The target was a TFIIB-type zinc ribbon-containing protein from Bacillus.

Target sequence, possibly a single domain of the protein: MANTCPYCGTNLKKERDFFFCDFCDMNLPLDQIQKDGERIQINNREIISTYLNMTTPELMTFSTWELILLLREARKMRASLYKRKDELLQSFKLSTKKMYVIENILKVRLGYIPANLNKSFLNNYKKNIENPKYKEKMLIWEK

Starting design, a 64-residue minibinder: MSWLEPRLSFMRMWAEAISELAEFAEGTDDPGEALRTLRRIERWVEALREKVERVIERLRKERS

Structure prediction before any mutation:
Amino acid sequence: MANTCPYCGTNLKKERDFFFCDFCDMNLPLDQIQKDGERIQINNREIISTYLNMTTPELMTFSTWELILLLREARKMRASLYKRKDELLQSFKLSTKKMYVIENILKVRLGYIPANLNKSFLNNYKKNIENPKYKEKMLIWEK
Amino acid sequence: MSWLEPRLSFMRMWAEAISELAEFAEGTDDPGEALRTLRRIERWVEALREKVERVIERLRKERS
């Protein structure tokens, strides 16, 4: 099973005590490495709004499935805070910033920013990942 | 050019990460943590430079 970069998904070259990502130009320690397919796989990890406090490098390491669920949370939180944005301005600004970060990551992976993350969208994602070429379409260097 | 936008978007994500690391360094009172954060920034800045150079080189080849 190939080792892949947590930031871009490309195949990694093993060095003695680390991996090197040619696309990111980064040395990566062994404990940060993903396995081939991990980036697109569906998992049962509960996604909660506190994950929106993570930094952009941390969010870049999330699977596409996890980012889709987190975007739903970010959009819900932002909508709720908008009703009281005068009182909760900093929380509204933070949720908005995190929403845009997640949207940009997904735009890079999917080619577009998903408008509706309803059940139909999630079911289509589940079908798409059964196609072995779908993973390749998410990789920046395949374009 | 369809290949360019996703690479520019990736560079923007990279730049946002650098900015966040700088904000973290501003907020720390621990010199050891500050130094480690600055080293991480240094590595991410160098990686961004490489990404830009690769895009520039590809654009040069397509222009010719």
């Amino acid at each position: 099973m190939a080792n892949t970069c947590p930031y871009c998904g490309t195949n990694l070259k093993k060095e003695r005590d680390f991996f090197f990502c040619d696309f990111c130009d980064m040395n990566l320690p062994l404990d940060q490495i993903q396995k081939d397919g991990e980036r697109i796989q569906i998992n049962n990890r509960e996604i909660i709004s506190t994950y929106l406090n993570m930094t952009t490098p941390e969010l870049m390491t999330f699977s596409t499935w996890e980012l889709i669920l987190l975007l739903r949370e970010a959009r819900k939180m932002r909508a709720s805070l908008y009703k009281r944005k005068d009182e909760l301005l900093q929380s509204f600004k933070l949720s908005t910033k995190k929403m845009y970060v997640i949207e940009n990551i997904l735009k890079v992976r999917l080619g577009y920013i998903p408008a509706n993350l309803n059940k139909s969208f999630l079911n289509n994602y589940k079908k798409n990942i059964e196609n072995p070429k779908y993973k390749e379409k998410m990789l920046i260097w395949e374009k | 050019m369809s290949w360019l936008e996703p690479r520019l978007s990736f560079m923007r994500m990279w730049a946002e990460a650098i900015s966040e690391l700088a904000e973290f360094a501003e907020g720390t009172d621990d010199p050891g943590e500050a130094l480690r954060t600055l080293r991480r920034i240094e590595r991410w800045v160098e990686a961004l430079r490489e990404k830009v150079e690769r895009v520039i080189e590809r654009l040069r080849k397509e222009r010719s």

All structures and binding outcomes here are predictions from modelled interfaces, and none was measured.

The first mutant carried R7H, and its predicted binding to the target deteriorated. In the starting design, R7 on the binder's first helix lay against target I140. Histidine may lack the reach for that contact, but the mutant could not be placed on the target with confidence, and R7 was kept.

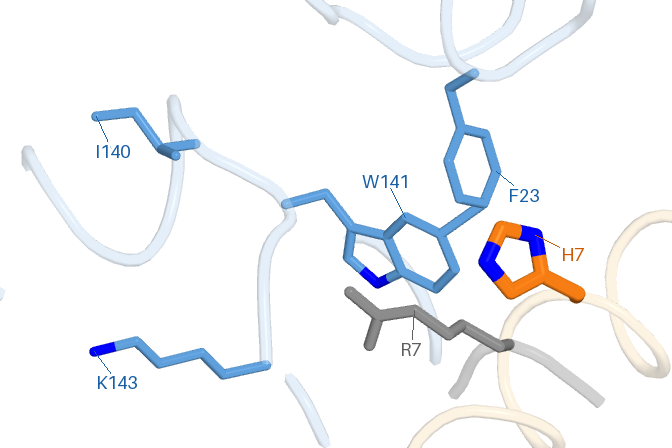
R7H beside target F23, I140, W141 and K143, with the old side chain in gray, the new one in orange and target residues in blue. Dashes in these pictures mark polar contacts in a single prediction; only those that persist from model to model count as bonds in the text.

The A17S mutant was predicted to engage the target far less strongly than the starting design did. Binder A17, further along the first helix, had rested on target T56 and P57, and with serine no reliable complex emerged. Since serine is only a little larger, the likely cost was putting a hydroxyl into a snug spot suited to a methyl group.

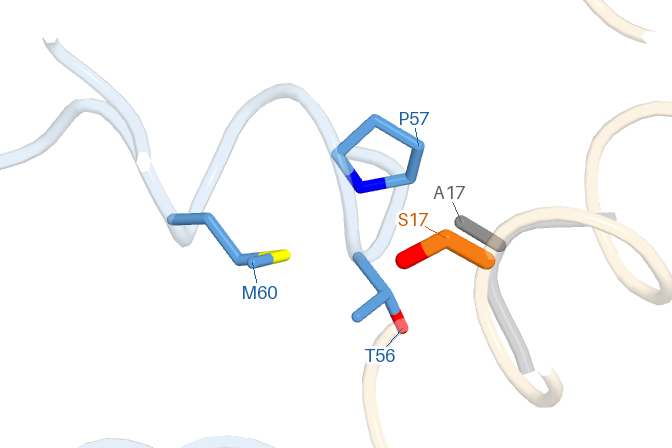
A17S with target T56, P57 and M60.

Carrying F10Y, the binder was severely impaired in modelled binding. Its F10 had reached from the first helix into a largely hydrophobic patch formed by target Y7, C8, F23, C24, M60 and I140. Tyrosine's hydroxyl may have found neither room nor a partner there, although the mutant's placement was too uncertain to show this.

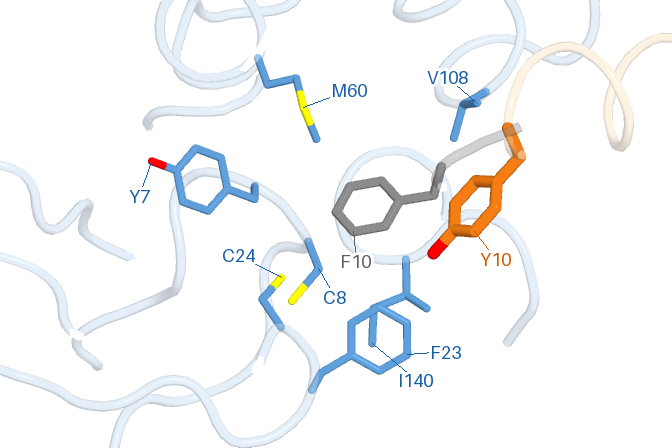
F10Y among target Y7, C8, F23, C24, M60, V108 and I140.

The effect of E20S on predicted binding was strongly negative. E20, in the binder's first helix, had lain against target T56 and hydrogen-bonded to both its backbone and its side chain. The mutant gave no dependable binding geometry, but serine is probably too short to make those bonds.

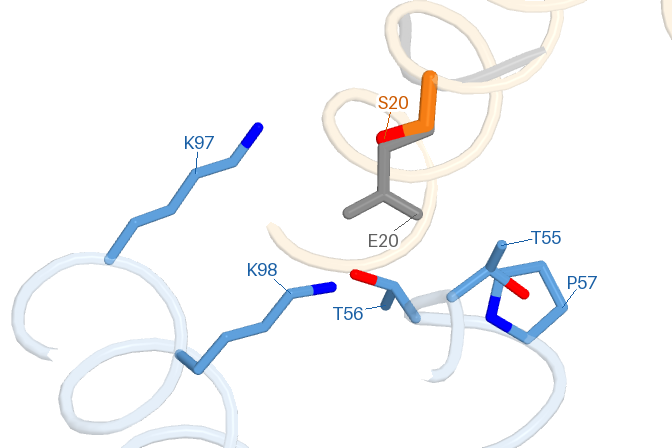
E20S laid onto the earlier design's pose, with target T55, T56, P57, K97 and K98.

For the A17L mutant, the computed affinity declined sharply. The alanine's fit against target T56 and P57 gave way to a complex too uncertain to interpret. Leucine is nonpolar, so taken with A17S this suggested that the site limits bulk as well as polarity. The starting sequence remained the best design so far.

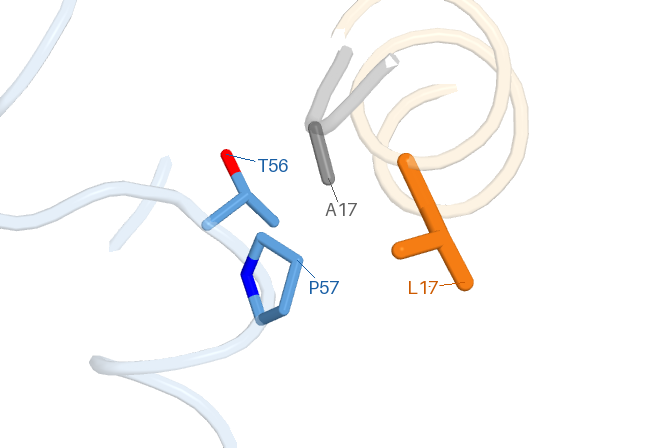
A17L next to target T56 and P57.

After the paired substitutions W14Y and E16T, both in the first helix, predicted binding improved. Binder W14 had spread across target Y7, C24, M26 and M60. The tyrosine kept only C24 as a packing partner but added a hydrogen bond to its backbone, while binder position 16 only grazed target T56 and V101 before and after. Elsewhere, binder K51 moved its hydrogen bond from the backbone of target C24 to that of F23, and binder A17 lost touch with target T56.

A well-placed hydroxyl may have been worth more than the broad indole contact, but neither substitution was tested alone, so the credit could not be assigned. Both were carried forward.

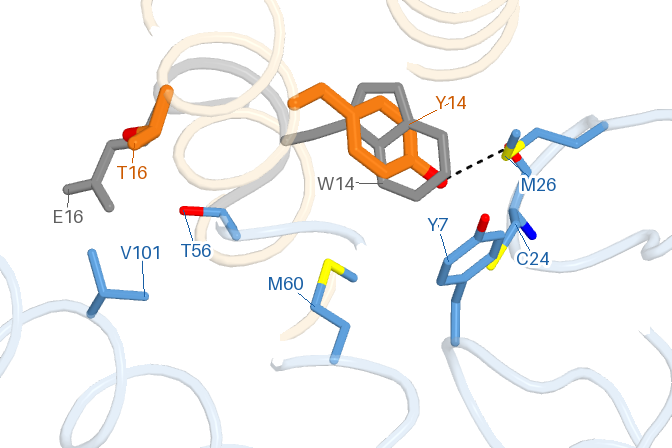
W14Y and E16T with target Y7, C24, M26, T56, M60 and V101.

Adding L21Y gave a mutant predicted to engage the target more strongly than the best design so far. L21, on the binder's first helix, had made no consistent contact, whereas the tyrosine settled against target P57. Aromatic faces pair well with proline rings, which plausibly explained the gain, and Y21 was kept.

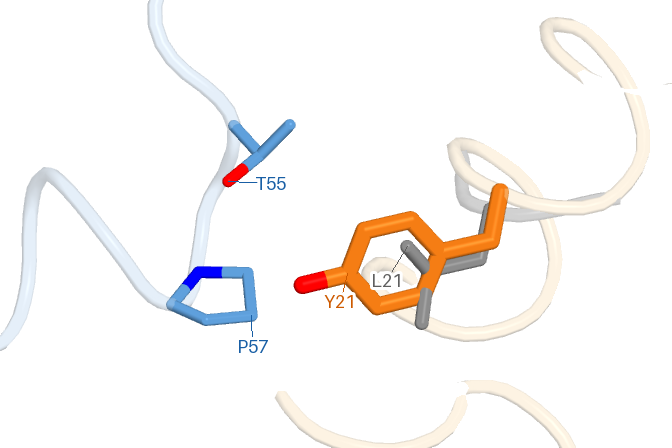
L21Y near target T55 and P57.

With F10M, the binder was greatly impaired in predicted binding relative to the best design so far. The phenylalanine had touched target Y7, C8, F23, C24 and M60, and methionine retained only F23 and M60. A slim, flexible chain covers less surface than a ring, and this version of the interface apparently could not absorb the loss.

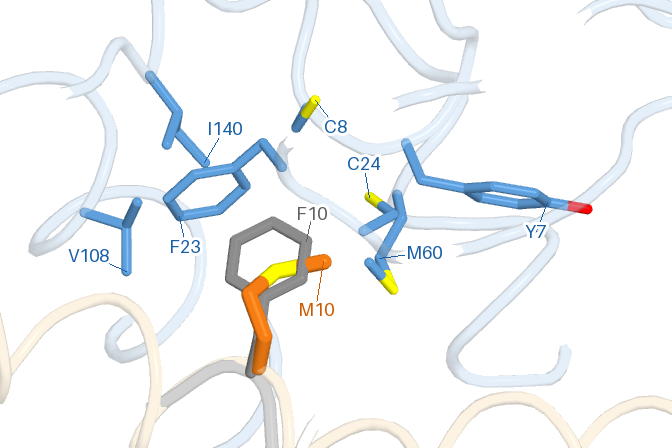
F10M among target Y7, C8, F23, C24, M60, V108 and I140.

The joint effect of L4P and K51L on computed binding was strongly negative. K51, on the binder's second helix, had hydrogen-bonded to the backbone of target F23, leaned on C24 and formed a salt bridge with D25, but leucine merely brushed F23. Binder F10 also lost target Y7 and binder Y14 lost its backbone hydrogen bond, although binder R12 gained a bond to target N104. Binder position 4 had no stable contact either way, yet proline could have disturbed the first helix, so the missing lysine need not have been the whole cause.

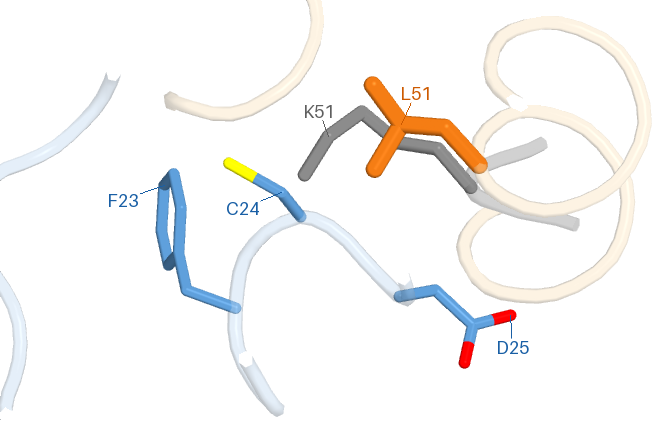
K51L beside target F23, C24 and D25.

For the A47V mutant, predicted affinity fell steeply. A47, in the binder's second helix, had sat against target M26, while valine made no lasting contact. The hydrogen bonds from binder Y14 and R43 to the target backbone at C24 and N27 disappeared, as did the packing of binder E50 against target D25. The branched side chain probably kept the helix from seating as closely.

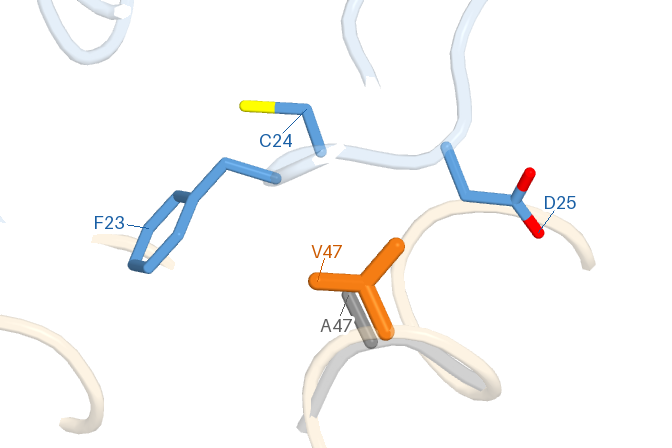
A47V with the old binder laid onto the new pose, showing target F23, C24 and D25.

Modelled binding after A17L and E20D together deteriorated greatly. In the best design so far, binder A17 touched target P57, while binder E20 lay along target T55 and T56, hydrogen-bonded to T56 and formed a salt bridge with K98. No trustworthy arrangement was found for the mutant. Aspartate keeps the charge with less reach, but A17L had already been damaging alone, so the aspartate's share was unclear.

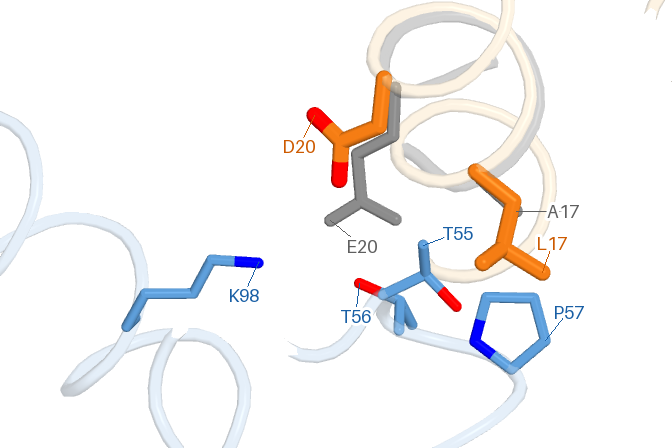
E20D and A17L laid onto the earlier design's pose, with target T55, T56, P57 and K98.

The E20T mutant was expected to hold the target far less strongly than the best design so far, and its position on the target was unresolved. Like serine, threonine offers a hydroxyl on a short, neutral side chain. Bonding to target T56 while pairing with K98 seemed to call for glutamate's length and charge.

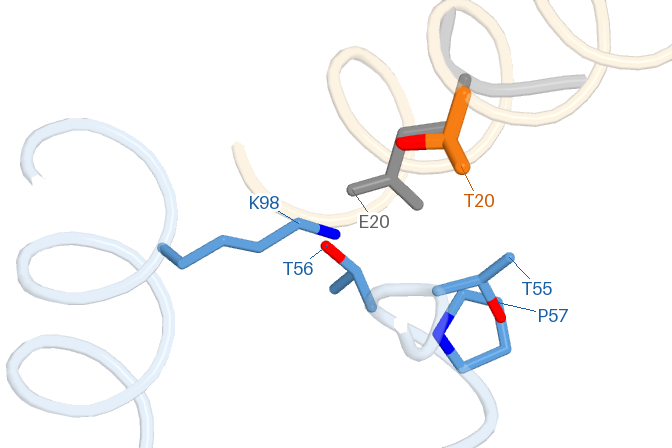
E20T laid onto the earlier design's pose, with target T55, T56, P57 and K98.

Carrying R43A and A47K in its second helix, the binder was heavily impaired in predicted binding. Alanine could not replace the arginine's hydrogen bond to the backbone of target N27. The new lysine still touched target M26, but binder E50 and K51 no longer packed against target D25 and C24, respectively. The lost bond, the added bulk or both could have been responsible, and neither substitution was kept.

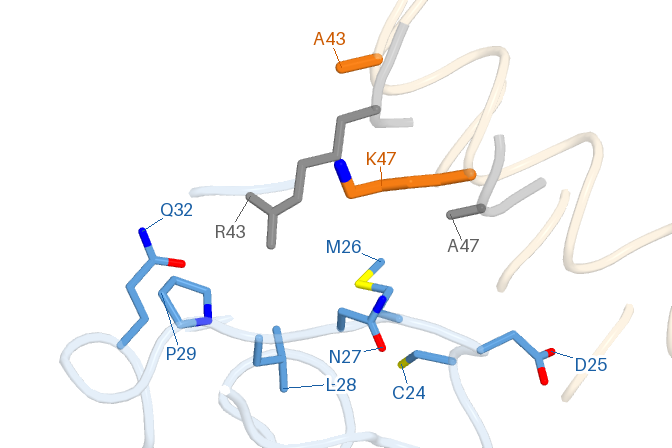
A47K and R43A with target C24, D25, M26, N27, L28, P29 and Q32.

The effect of S9I on predicted binding was positive. S9, on the binder's first helix, had only skimmed target V108, whereas isoleucine rested against both N104 and V108, a turn apart on a target helix. The larger nonpolar side chain probably buried surface that serine had left open. I9 joined Y14, T16 and Y21 in the best design so far.

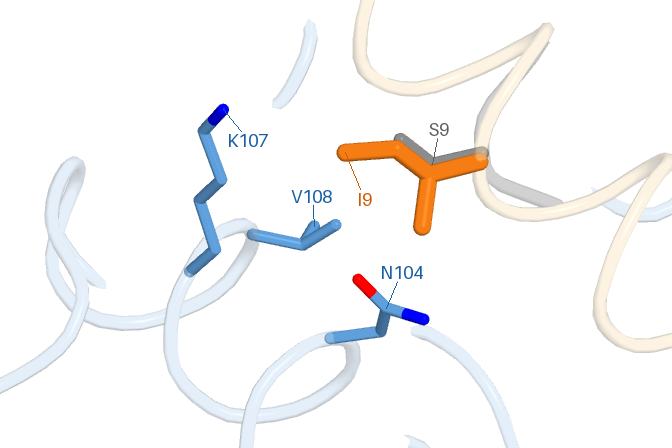
S9I beside target N104, K107 and V108.

When A47V was tried in this new background, computed affinity declined, though less steeply than before. This time valine kept the contact with target M26. Binder R7 lost a salt bridge to target E142, and binder E23 gained one to target K97. The local contacts did not explain the decline, but those distant changes hinted that the extra bulk had shifted the binder. A47 stayed.

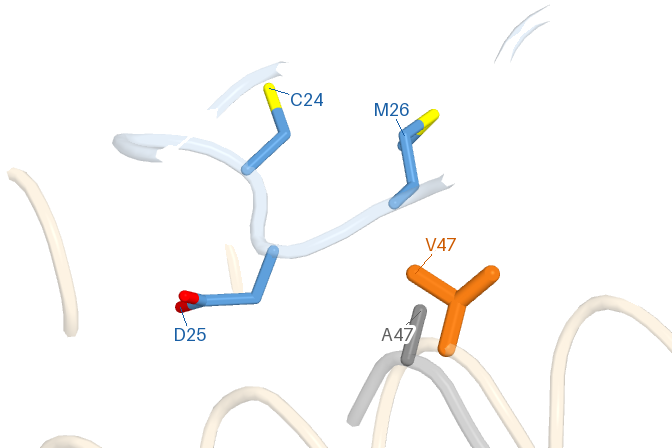
A47V next to target C24, D25 and M26.

After F10M in the design containing I9, predicted binding remained comparable. Methionine held on to target F23, M60 and V108 and gave up Y7, C8 and C24. Binder K51 gained packing against target D25, while binder M13 lost target M60 and binder R54 lost its hydrogen bond to the backbone of target D22. The same substitution had been very costly before S9I, so the neighbouring isoleucine may have made the interface less dependent on the ring. With no gain from the change, F10 was retained.

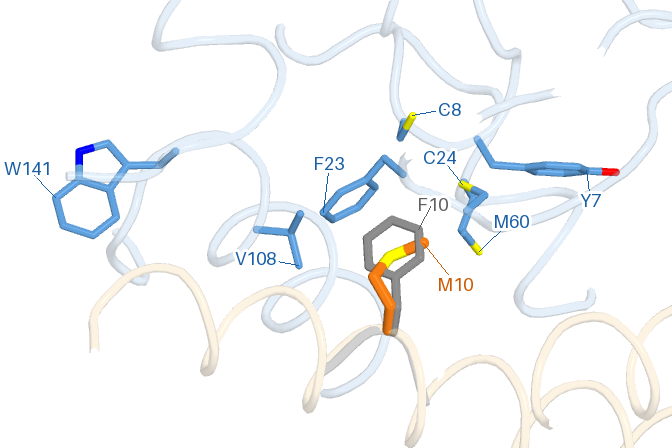
F10M among target Y7, C8, F23, C24, M60, V108 and W141.

The D29S mutant was predicted to engage the target about as strongly as the best design so far. This position lay in the loop between the binder's helices, where neither aspartate nor serine made a persistent contact with the target. The substitution was not adopted.

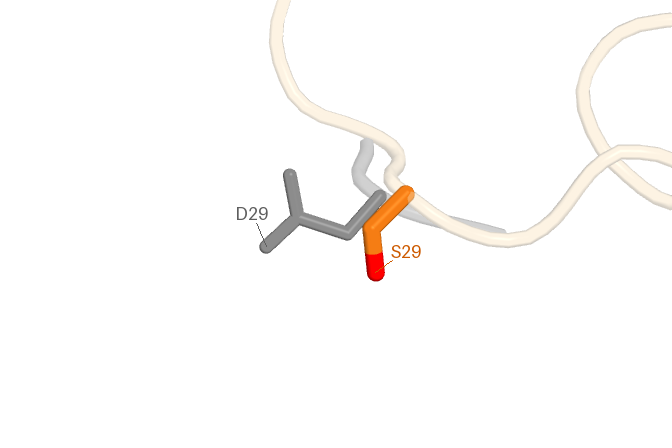
D29S, with no target residue close enough to be drawn.

With F10I, the binder's modelled binding was severely impaired. Of the phenylalanine's partners, target Y7, C8, F23, C24, M60 and V108, isoleucine reached only F23. Binder R7 also lost its salt bridge to target E142, while binder M13 picked up target N104. Hydrophobicity alone seemed insufficient, since the short, branched isoleucine did not span the patch from F23 to M60 as phenylalanine and methionine had.

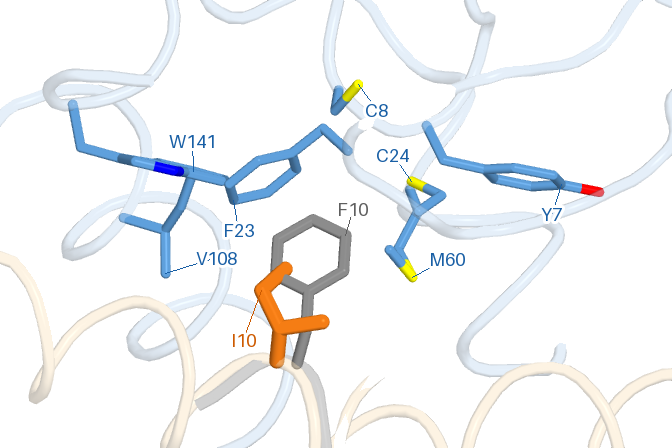
F10I among target Y7, C8, F23, C24, M60, V108 and W141.

The effect of E50S on predicted binding was essentially neutral. E50, on the binder's second helix, had lain against target D25 despite their shared negative charge. Serine kept the contact and replaced the repulsion with a hydrogen bond. That looked like a favorable trade, and the contacts did not explain why it brought no gain. E50 was left in place.

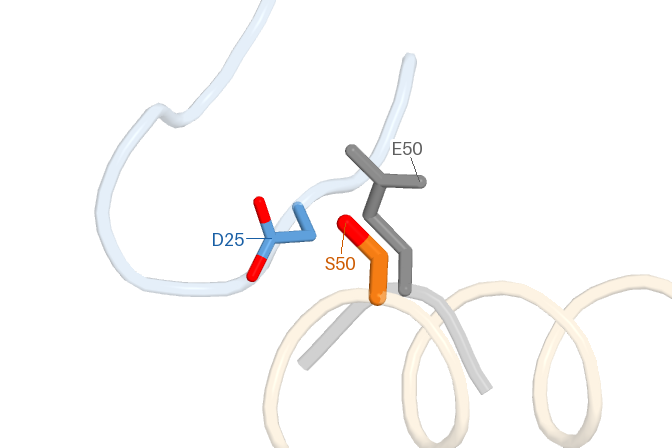
E50S beside target D25.

The best design overall carried S9I, W14Y, E16T and L21Y. It was predicted to bind far better than the starting design, and its interface was modelled with confidence.

Final sequence: MSWLEPRLIFMRMYATAISEYAEFAEGTDDPGEALRTLRRIERWVEALREKVERVIERLRKERS

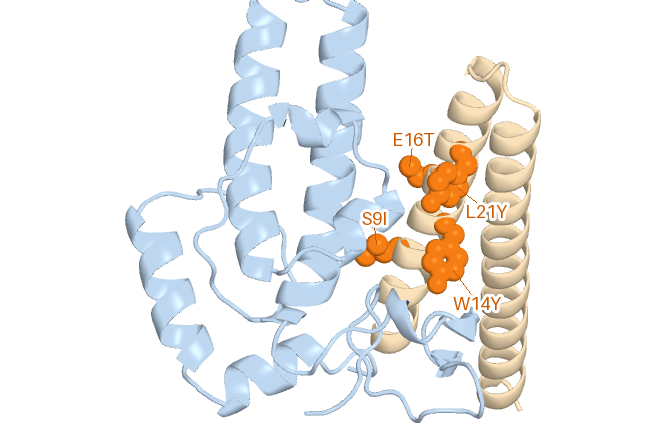
The whole final complex, with the target in pale blue, the binder in pale orange and the side chains that differ from the start as orange spheres.

Taken together, the predictions favored a first helix that laid nonpolar side chains across the target. At binder position 10 they favored phenylalanine, covering target Y7, C8, F23, C24, M60 and V108. It was flanked by binder I9 against target N104 and V108, and by the untested binder M13 against target T56, M60 and I105. Further along, they favored a small alanine at 17 and an aromatic tyrosine at 21 against target P57, with a long, acidic glutamate at 20 to reach target T56 and K98. Tyrosine at 14, bonded to the backbone of target C24, was favored in combination with threonine at 16.

On the second helix, the predictions favored alanine at 47 against target M26. They also supported keeping the long, basic binder residues R43 and K51 for their bonds to the target backbone and K51's salt bridge to target D25, though that evidence came only from paired substitutions. Binder W44 covered target Y7, M26 and P57, and binder E5, R54 and R58 paired with target K107, D25 and E142, respectively, but none of these was varied. Binder R7 also paired with target E142 and had been preferred to histidine.

The binder changes to avoid, by these predictions, were extra bulk at 17 or 47, a hydroxyl at 17, short side chains at 20, and tyrosine or isoleucine at 10, where methionine was tolerated only once I9 was present. Positions 29 and 50 each accepted serine with little change in predicted binding.